# Editing a nanobody against a UPF0033 domain-containing protein

The target was a UPF0033 domain-containing protein from Acetobacter orientalis.

Target sequence: MMHDTPLLPDSTVPGIKVLDLIHEKCPMTFVRARLALDSLPSGGTLAVRLQGAEPLKNVKRSVLALGHLVLGEQPERDTIVILTVQKK

Starting nanobody, numbered sequentially along the chain: QLQLQESGPGLVKPSETLSLTCTVSGGSISVSYLFWGWIRQPPGKGLEWIGHINANGNTHYEPSLENRVTISVDTSKNQFSLKLSSVTAADTAVYYCARIDLLTLRLHRGQGTLVTVSS

Backbone model:
Amino acid sequence: MMHDTPLLPDSTVPGIKVLDLIHEKCPMTFVRARLALDSLPSGGTLAVRLQGAEPLKNVKRSVLALGHLVLGEQPERDTIVILTVQKK
Amino acid sequence: QLQLQESGPGLVKPSETLSLTCTVSGGSISVSYLFWGWIRQPPGKGLEWIGHINANGNTHYEPSLENRVTISVDTSKNQFSLKLSSVTAADTAVYYCARIDLLTLRLHRGQGTLVTVSS
Repeated sequence: MMHDTPLLPDSTVPGIKVLDLIHEKCPMTFVRARLALDSLPSGGTLAVRLQGAEPLKNVKRSVLALGHLVLGEQPERDTIVILTVQKK
Repeated sequence: QLQLQESGPGLVKPSETLSLTCTVSGGSISVSYLFWGWIRQPPGKGLEWIGHINANGNTHYEPSLENRVTISVDTSKNQFSLKLSSVTAADTAVYYCARIDLLTLRLHRGQGTLVTVSS
């Protein structure tokens, strides 16, 4: 049996950043997502956990406007969604 | 069902190149949100990320290893590999290949293989 574990926000995986924003409100959600993207190398990946449709829509719109690629959106539970972004 | 199997020599001489292959079965390696990586655990220490590669060939390596490490993918064989050059005894560890699923934020790793660097 393979080991299956969650990738945690304090992970040290090179070029990947996991950010938990479920307790943040706009504009701080996209401000923190933007700062995290700025810290990544080109081709790096940001995964953010967001609470609710409004933060998801706003952060997604913002990263797309900056030219990044949305790799996907994955519901986790309740209204929490994981938004995965690849930095251009 | 997904399986990741490490293979390669268990003994490597100092200054030579450590070379491992991970064979992926039960799923395709060519998926844009899946990253394929190598992790190691030296004796008595925690897990250390070495680096990863995606299906597009983009790599990200641990900075302290960057000048010695190469990770590559062979999509036709559904395999990816690790080469770590100029090894020393400090590179003795259990090496794991891993799949990082960036949509679910789950890490799946193989059983690991011990590589000993010794004369």

All structures and binding outcomes here were predicted by computation, and none was measured.

## Candidate 1: I100->D

Carrying I100->D, the binder formed a weaker predicted interaction with the target than the starting design, which remained the current lead. In CDR3, I100 had rested against target I16. Aspartate put a charge beside that nonpolar side chain, probably a poor match, although the variant could not be placed reliably enough to read its contacts.

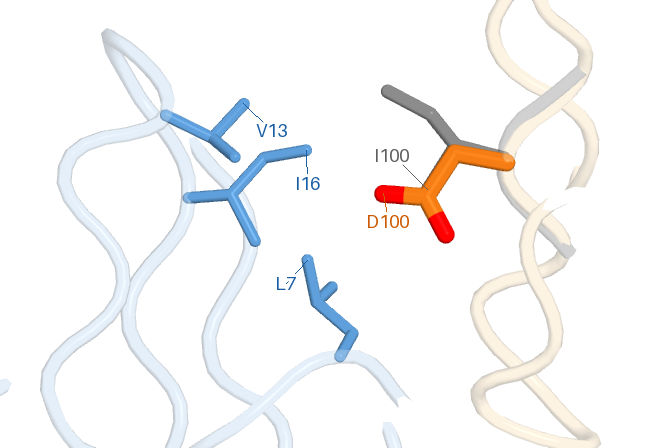
I100->D laid onto the earlier pose, with the old side chain gray, the new one orange, and target L7, V13 and I16 blue. Dashes in these pictures mark polar contacts in a single prediction; the text follows the consensus of the predictions, so the two can differ.

## Candidate 2: H60->L

With H60->L, the binder was predicted to rank alongside the current lead, and the edit was not kept. The CDR2 histidine had touched target loop residues P14, G15 and G43, whereas leucine reached only G15. Elsewhere, binder H52 lost its hydrogen bond to the target P14 backbone while binder N54 gained one to target Q86, so losses and gains may have balanced.

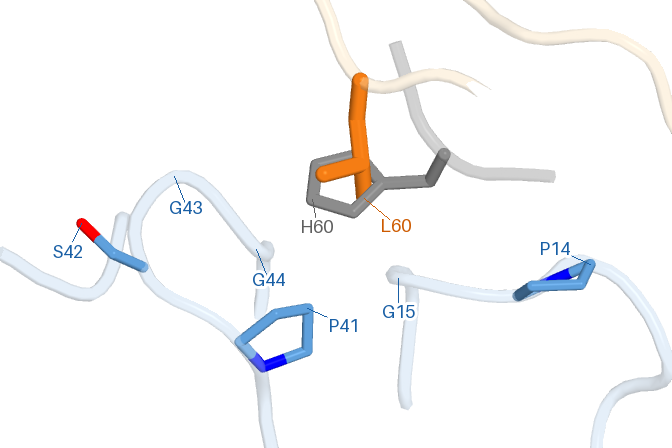
H60->L beside target P14, G15 and P41 through G44.

## Candidate 3: H60->R

The modelled interaction suffered with H60->R, and the lead stood. No dependable pose emerged to show what replaced the histidine's contacts with target P14, G15 and G43. A long, positively charged side chain may fit poorly against proline and glycine, which offer no countercharge.

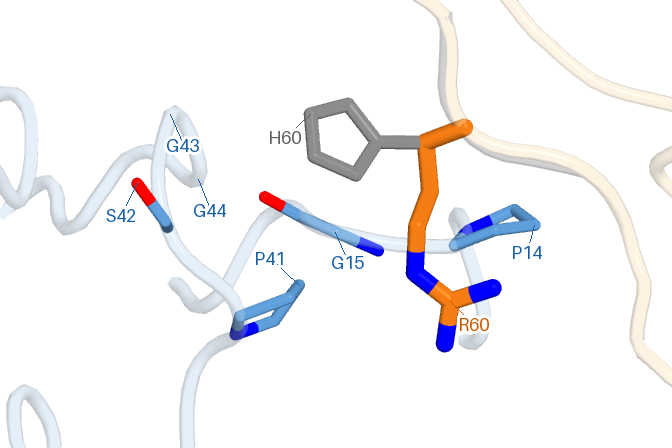
H60->R laid onto the earlier pose, near target P14, G15 and P41 through G44.

## Candidate 4: R106->T

R106->T amounted to a downgrade in predicted binding and was dropped. This CDR3 arginine had formed a salt bridge with target D4, hydrogen-bonded to its backbone, and lain along target T5 and P6. Short, neutral threonine cannot form a salt bridge, a plausible cause, but the variant's placement was uncertain.

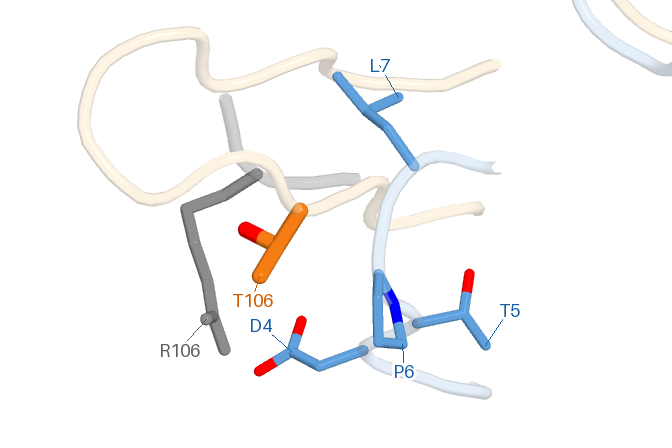
R106->T with target D4, T5, P6 and L7.

## Candidate 5: L102->Q

L102->Q seemed to diminish predicted affinity, leaving the lead unchanged. In CDR3, L102 had nestled against target I16 and T45 while its backbone hydrogen-bonded to target T84. Glutamine gave no trustworthy pose. Its polar amide probably suited this partly nonpolar strand surface less well than leucine did.

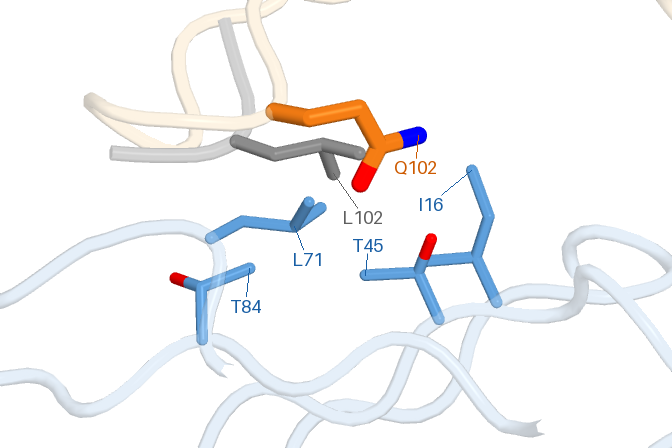
L102->Q among target I16, T45, L71 and T84.

## Candidate 6: L107->Y

Carrying L107->Y, the binder formed a far stronger modelled interaction and became the current lead. L107, in CDR3, had held target T5 only through a hydrogen bond between backbones. Tyrosine kept that bond and added packing against target T5 and L7, while binder R106 and L105, respectively, stopped packing on those residues. The broad ring probably covered the target's N-terminal stretch better than those neighbours had.

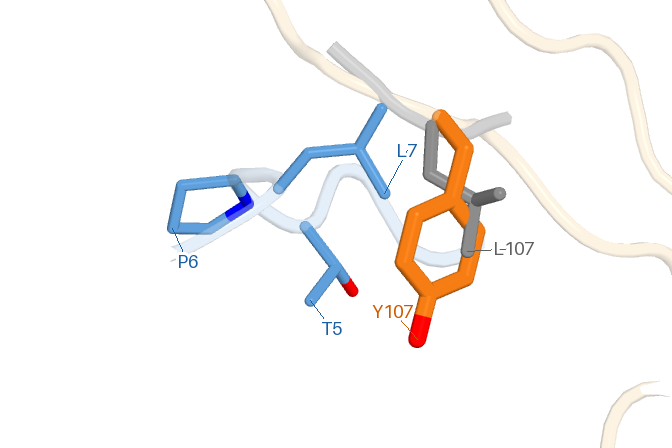
L107->Y alongside target T5, P6 and L7.

## Candidate 7: L105->R

With L105->R, the binder ranked far below the current lead in predicted binding, so leucine stayed. This CDR3 residue had sat against target A47 and I82 and paired its backbone with that of target L7. Arginine merely grazed L7, and the binder shifted, bringing its Y33 onto target L71, G72 and Q74. The hydrophobic patch apparently could not accommodate a long, charged group.

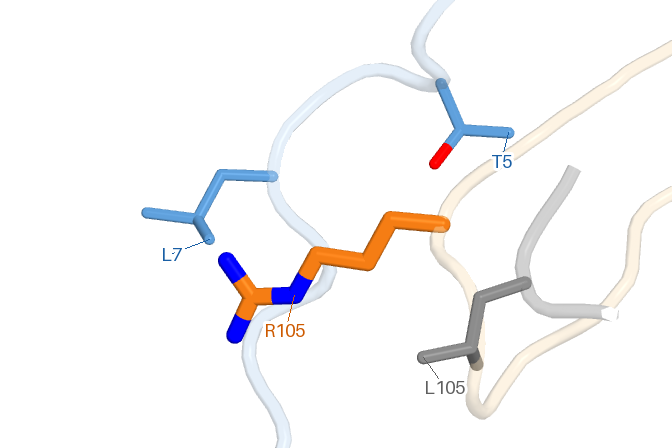
L105->R near target T5 and L7, with the old binder laid onto the new pose.

## Candidate 8: N54->D

The computed interaction benefited from N54->D, which joined Y107 in the current lead. The CDR2 asparagine had made no consistent contact, and aspartate only brushed target Q86. A carboxylate can accept a hydrogen bond from glutamine, but so faint a contact did not establish the reason for the gain.

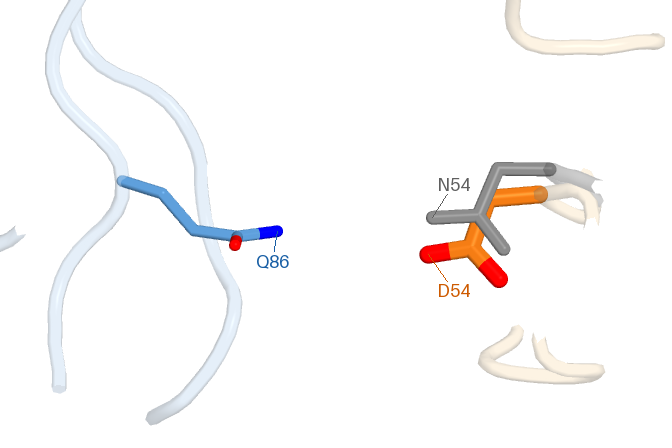
N54->D and target Q86.

## Candidate 9: L102->V

L102->V was a large upgrade to predicted binding and entered the current lead. Valine retained leucine's contact with target T45 and its backbone hydrogen bond to target T84, but packed against T84 in place of target I16.

Around it, binder D54 gained a hydrogen bond to target Q86, binder F35 reached target T45, and binder L103 met target L71, although binder I100 and R106 lost contacts. The shorter, beta-branched side chain may have let the binder settle more closely onto the target's strands.

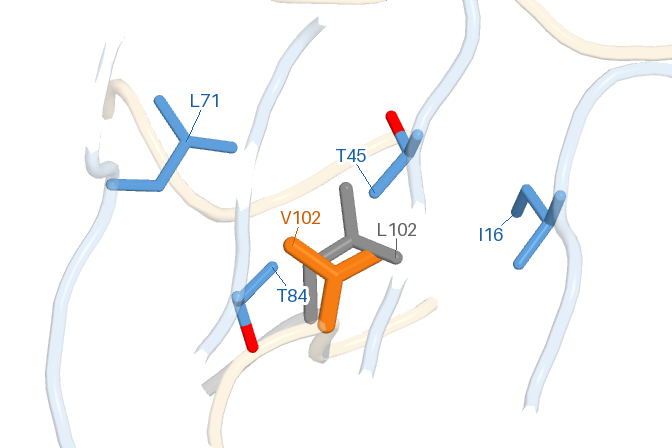
L102->V among target I16, T45, L71 and T84.

## Candidate 10: F35->Y

F35->Y appeared to leave predicted affinity intact and was not adopted. The CDR1 phenylalanine had contacted target I16, T45 and L71. Tyrosine kept the first two and added hydrogen bonds to target T45 and Q86. Those bonds may only have repaid the cost of taking a hydroxyl out of water.

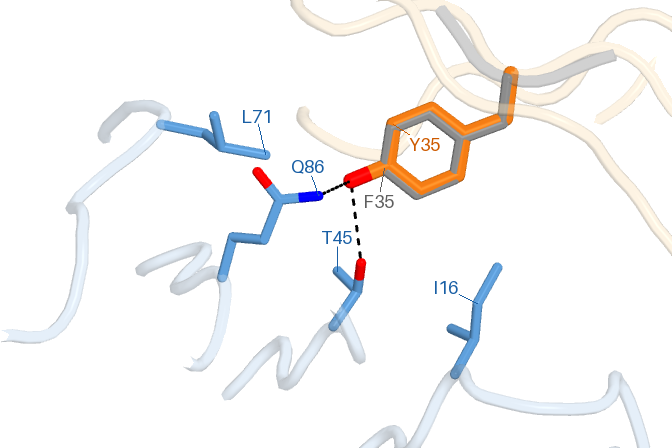
F35->Y with target I16, T45, L71 and Q86.

## Candidate 11: V102->Q

Carrying V102->Q, the binder formed a far weaker predicted interaction than the current lead, which kept valine. The backbone hydrogen bond to target T84 survived, but packing on target T45 and T84 vanished, as did the bond from binder D54 to target Q86. Glutamine had now trailed both leucine and valine, suggesting that this site preferred a compact nonpolar side chain.

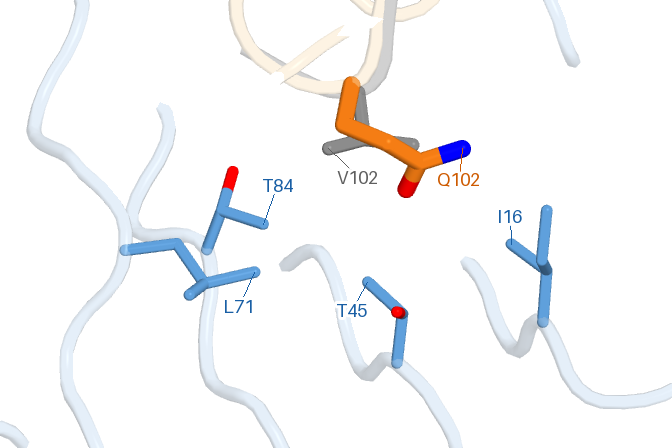
V102->Q among target I16, T45, L71 and T84.

## Candidate 12: N56->K

With N56->K, the binder was expected to bind about as well as the current lead, which stood. In CDR2, asparagine had skimmed target Q86, and lysine came only lightly against target L69 and Q86. Neither seemed engaged enough for the added charge to matter.

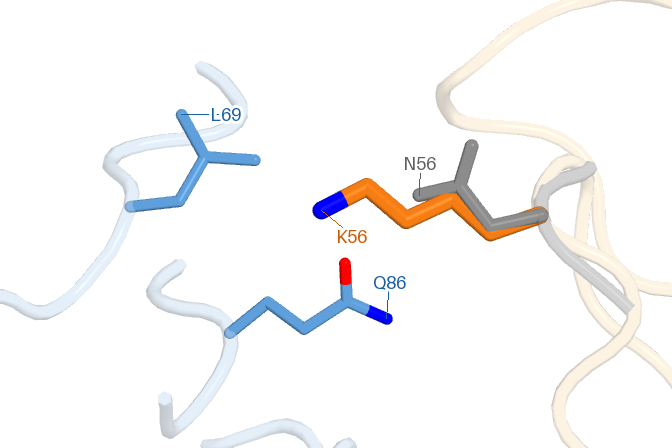
N56->K near target L69 and Q86.

## Candidate 13: Y61->F

The modelled interaction was essentially unaffected by Y61->F, and tyrosine was retained. Both rings made only glancing contact with target P14, so the hydroxyl at this CDR2 position probably contributed little.

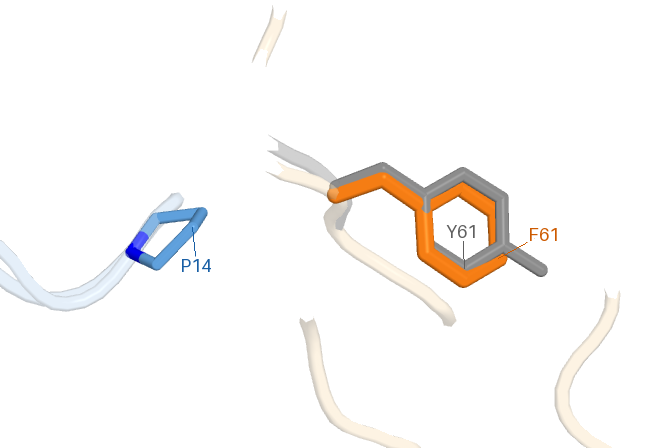
Y61->F near target P14.

## Candidate 14: L105->W

L105->W proved a large downgrade in predicted binding and was discarded. Leucine had fitted against target V18, A47 and I82. Tryptophan kept these contacts and the backbone bond to target L7, spread onto target L7, I16, T45, L46 and T84, and hydrogen-bonded to T84.

However, binder F35, V102 and L103 lost their packing on target I16, T45 and L71, respectively. The bulky ring may have gained its own contacts by prying its neighbours away.

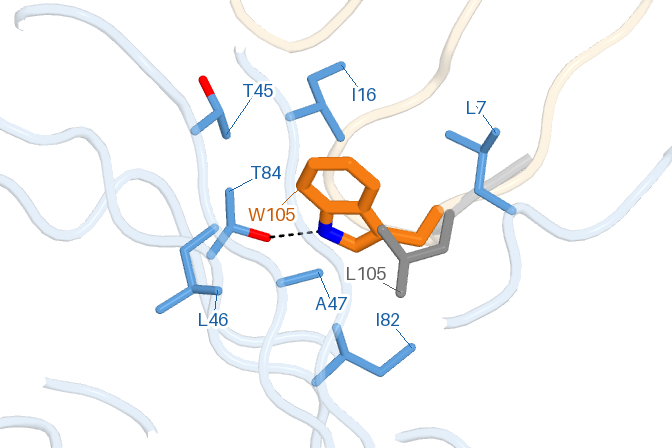
L105->W amid target L7, I16, T45, L46, A47, I82 and T84.

## Candidate 15: N58->D

N58->D seemed to preserve computed affinity and was not carried forward. The CDR2 asparagine had just reached target G43 and Q86, and aspartate found no lasting partner. The same substitution had helped at binder position 54, so that benefit probably depended on where the charge sat.

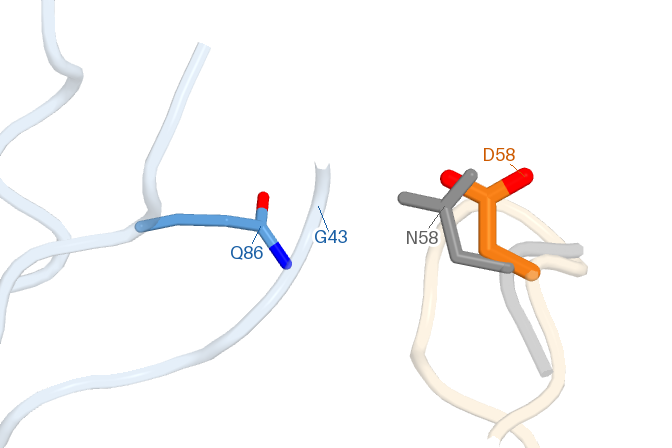
N58->D with target G43 and Q86.

## Candidate 16: Y61->V

Carrying Y61->V, the binder roughly matched the current lead in predicted strength without replacing it. Valine, like tyrosine, scarcely met target P14. Together with the phenylalanine result, this suggested that the interface needed neither the hydroxyl nor the ring.

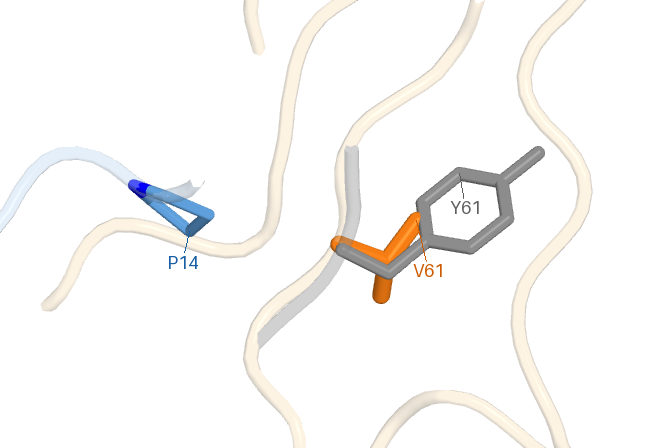
Y61->V near target P14.

## Candidate 17: H108->N

With H108->N, predicted binding ranked level with the current lead, so histidine remained. Asparagine preserved this CDR3 position's packing on target M2 and added hydrogen bonds to target D4 and the target H3 backbone. Such bonds near a chain end may be worth little because water competes for them.

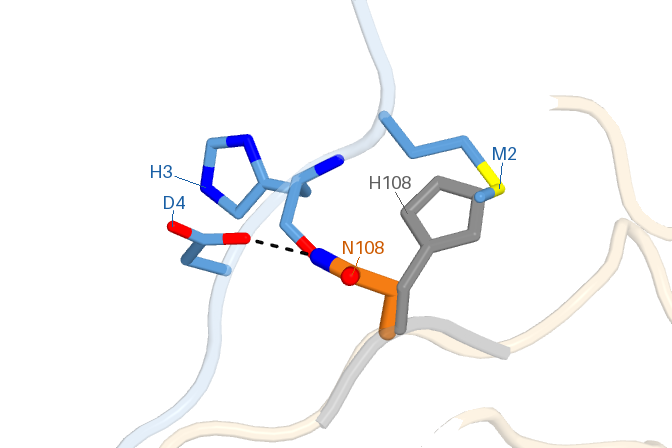
H108->N beside target M2, H3 and D4.

## Candidate 18: H60->Q

The computed interaction was little changed by H60->Q, which was set aside. In the current lead, histidine touched target P14, G15, P41 and G43 and hydrogen-bonded to the target S42 backbone. Glutamine kept P14, G15 and that bond, and its neutral amide appeared to be an adequate substitute.

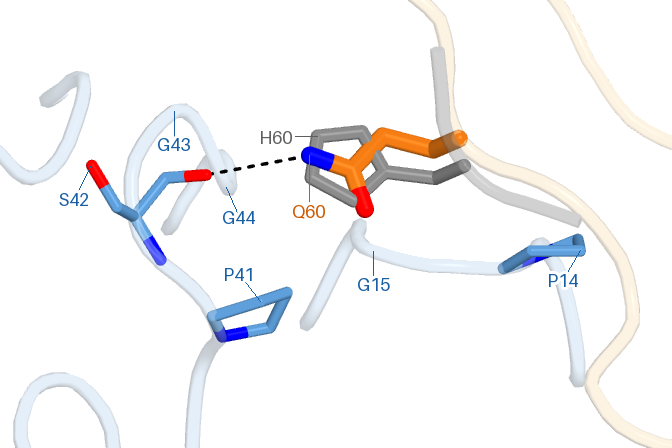
H60->Q beside target P14, G15 and P41 through G44.

## Candidate 19: H60->E

H60->E was a steep downgrade to predicted binding, and the lead held. Of the histidine's contacts, only target G15 remained, and binder V102 also lost target T45. Glutamate resembles glutamine in shape, but its negative charge may have been repelled by backbone carbonyls in these loops. Since leucine had been tolerated and arginine had not, charge was a likelier cause than the missing hydrogen bond alone.

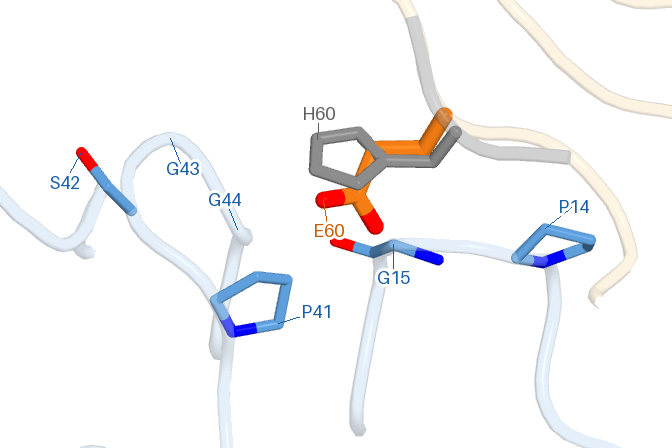
H60->E beside target P14, G15 and P41 through G44.

## The resulting design

The best design overall carried N54->D + L102->V + L107->Y. Its predicted binding was far better than that of the starting nanobody, and its interface was modelled with confidence.

Final sequence: QLQLQESGPGLVKPSETLSLTCTVSGGSISVSYLFWGWIRQPPGKGLEWIGHIDANGNTHYEPSLENRVTISVDTSKNQFSLKLSSVTAADTAVYYCARIDVLTLRYHRGQGTLVTVSS

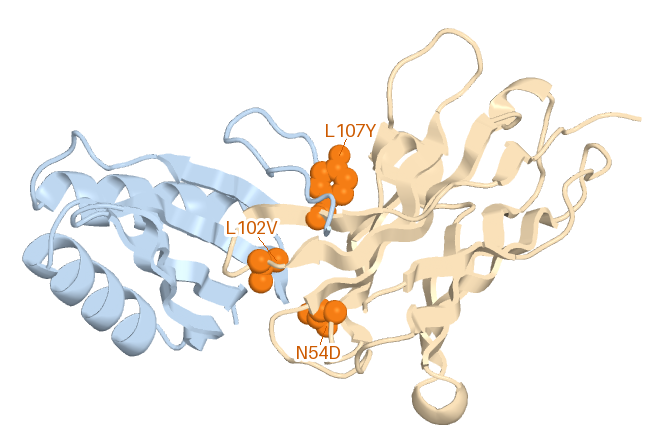
The whole final complex, with the target pale blue, the binder pale orange, and side chains that differ from the start as orange spheres.

## What this target wanted from a binder

The predictions favored a CDR3 that gripped both the target's N-terminal stretch and its strands. The preferred binder residues were an aromatic tyrosine at 107 against target T5 and L7, a medium-sized hydrophobic leucine at 105 against target V18, A47 and I82, and a compact valine at 102 against target T45 and T84. All three also made backbone hydrogen bonds. Binder R106, beside target D4, and nonpolar I100 seemed worth keeping, though each faced only one alternative, in the starting design.

Outside CDR3, the models favored aspartate at binder 54, facing target Q86, and an uncharged residue at binder 60, against the target's loops. Either phenylalanine or tyrosine served at binder 35, and the edits tried at 56, 58, 61 and 108 made little difference.

The predictions argued against charge at binder 60, aspartate at 100, glutamine at 102, arginine or tryptophan at 105, and threonine at 106. They favored side chains whose size and polarity fitted the site, and extra contacts alone did not ensure a gain.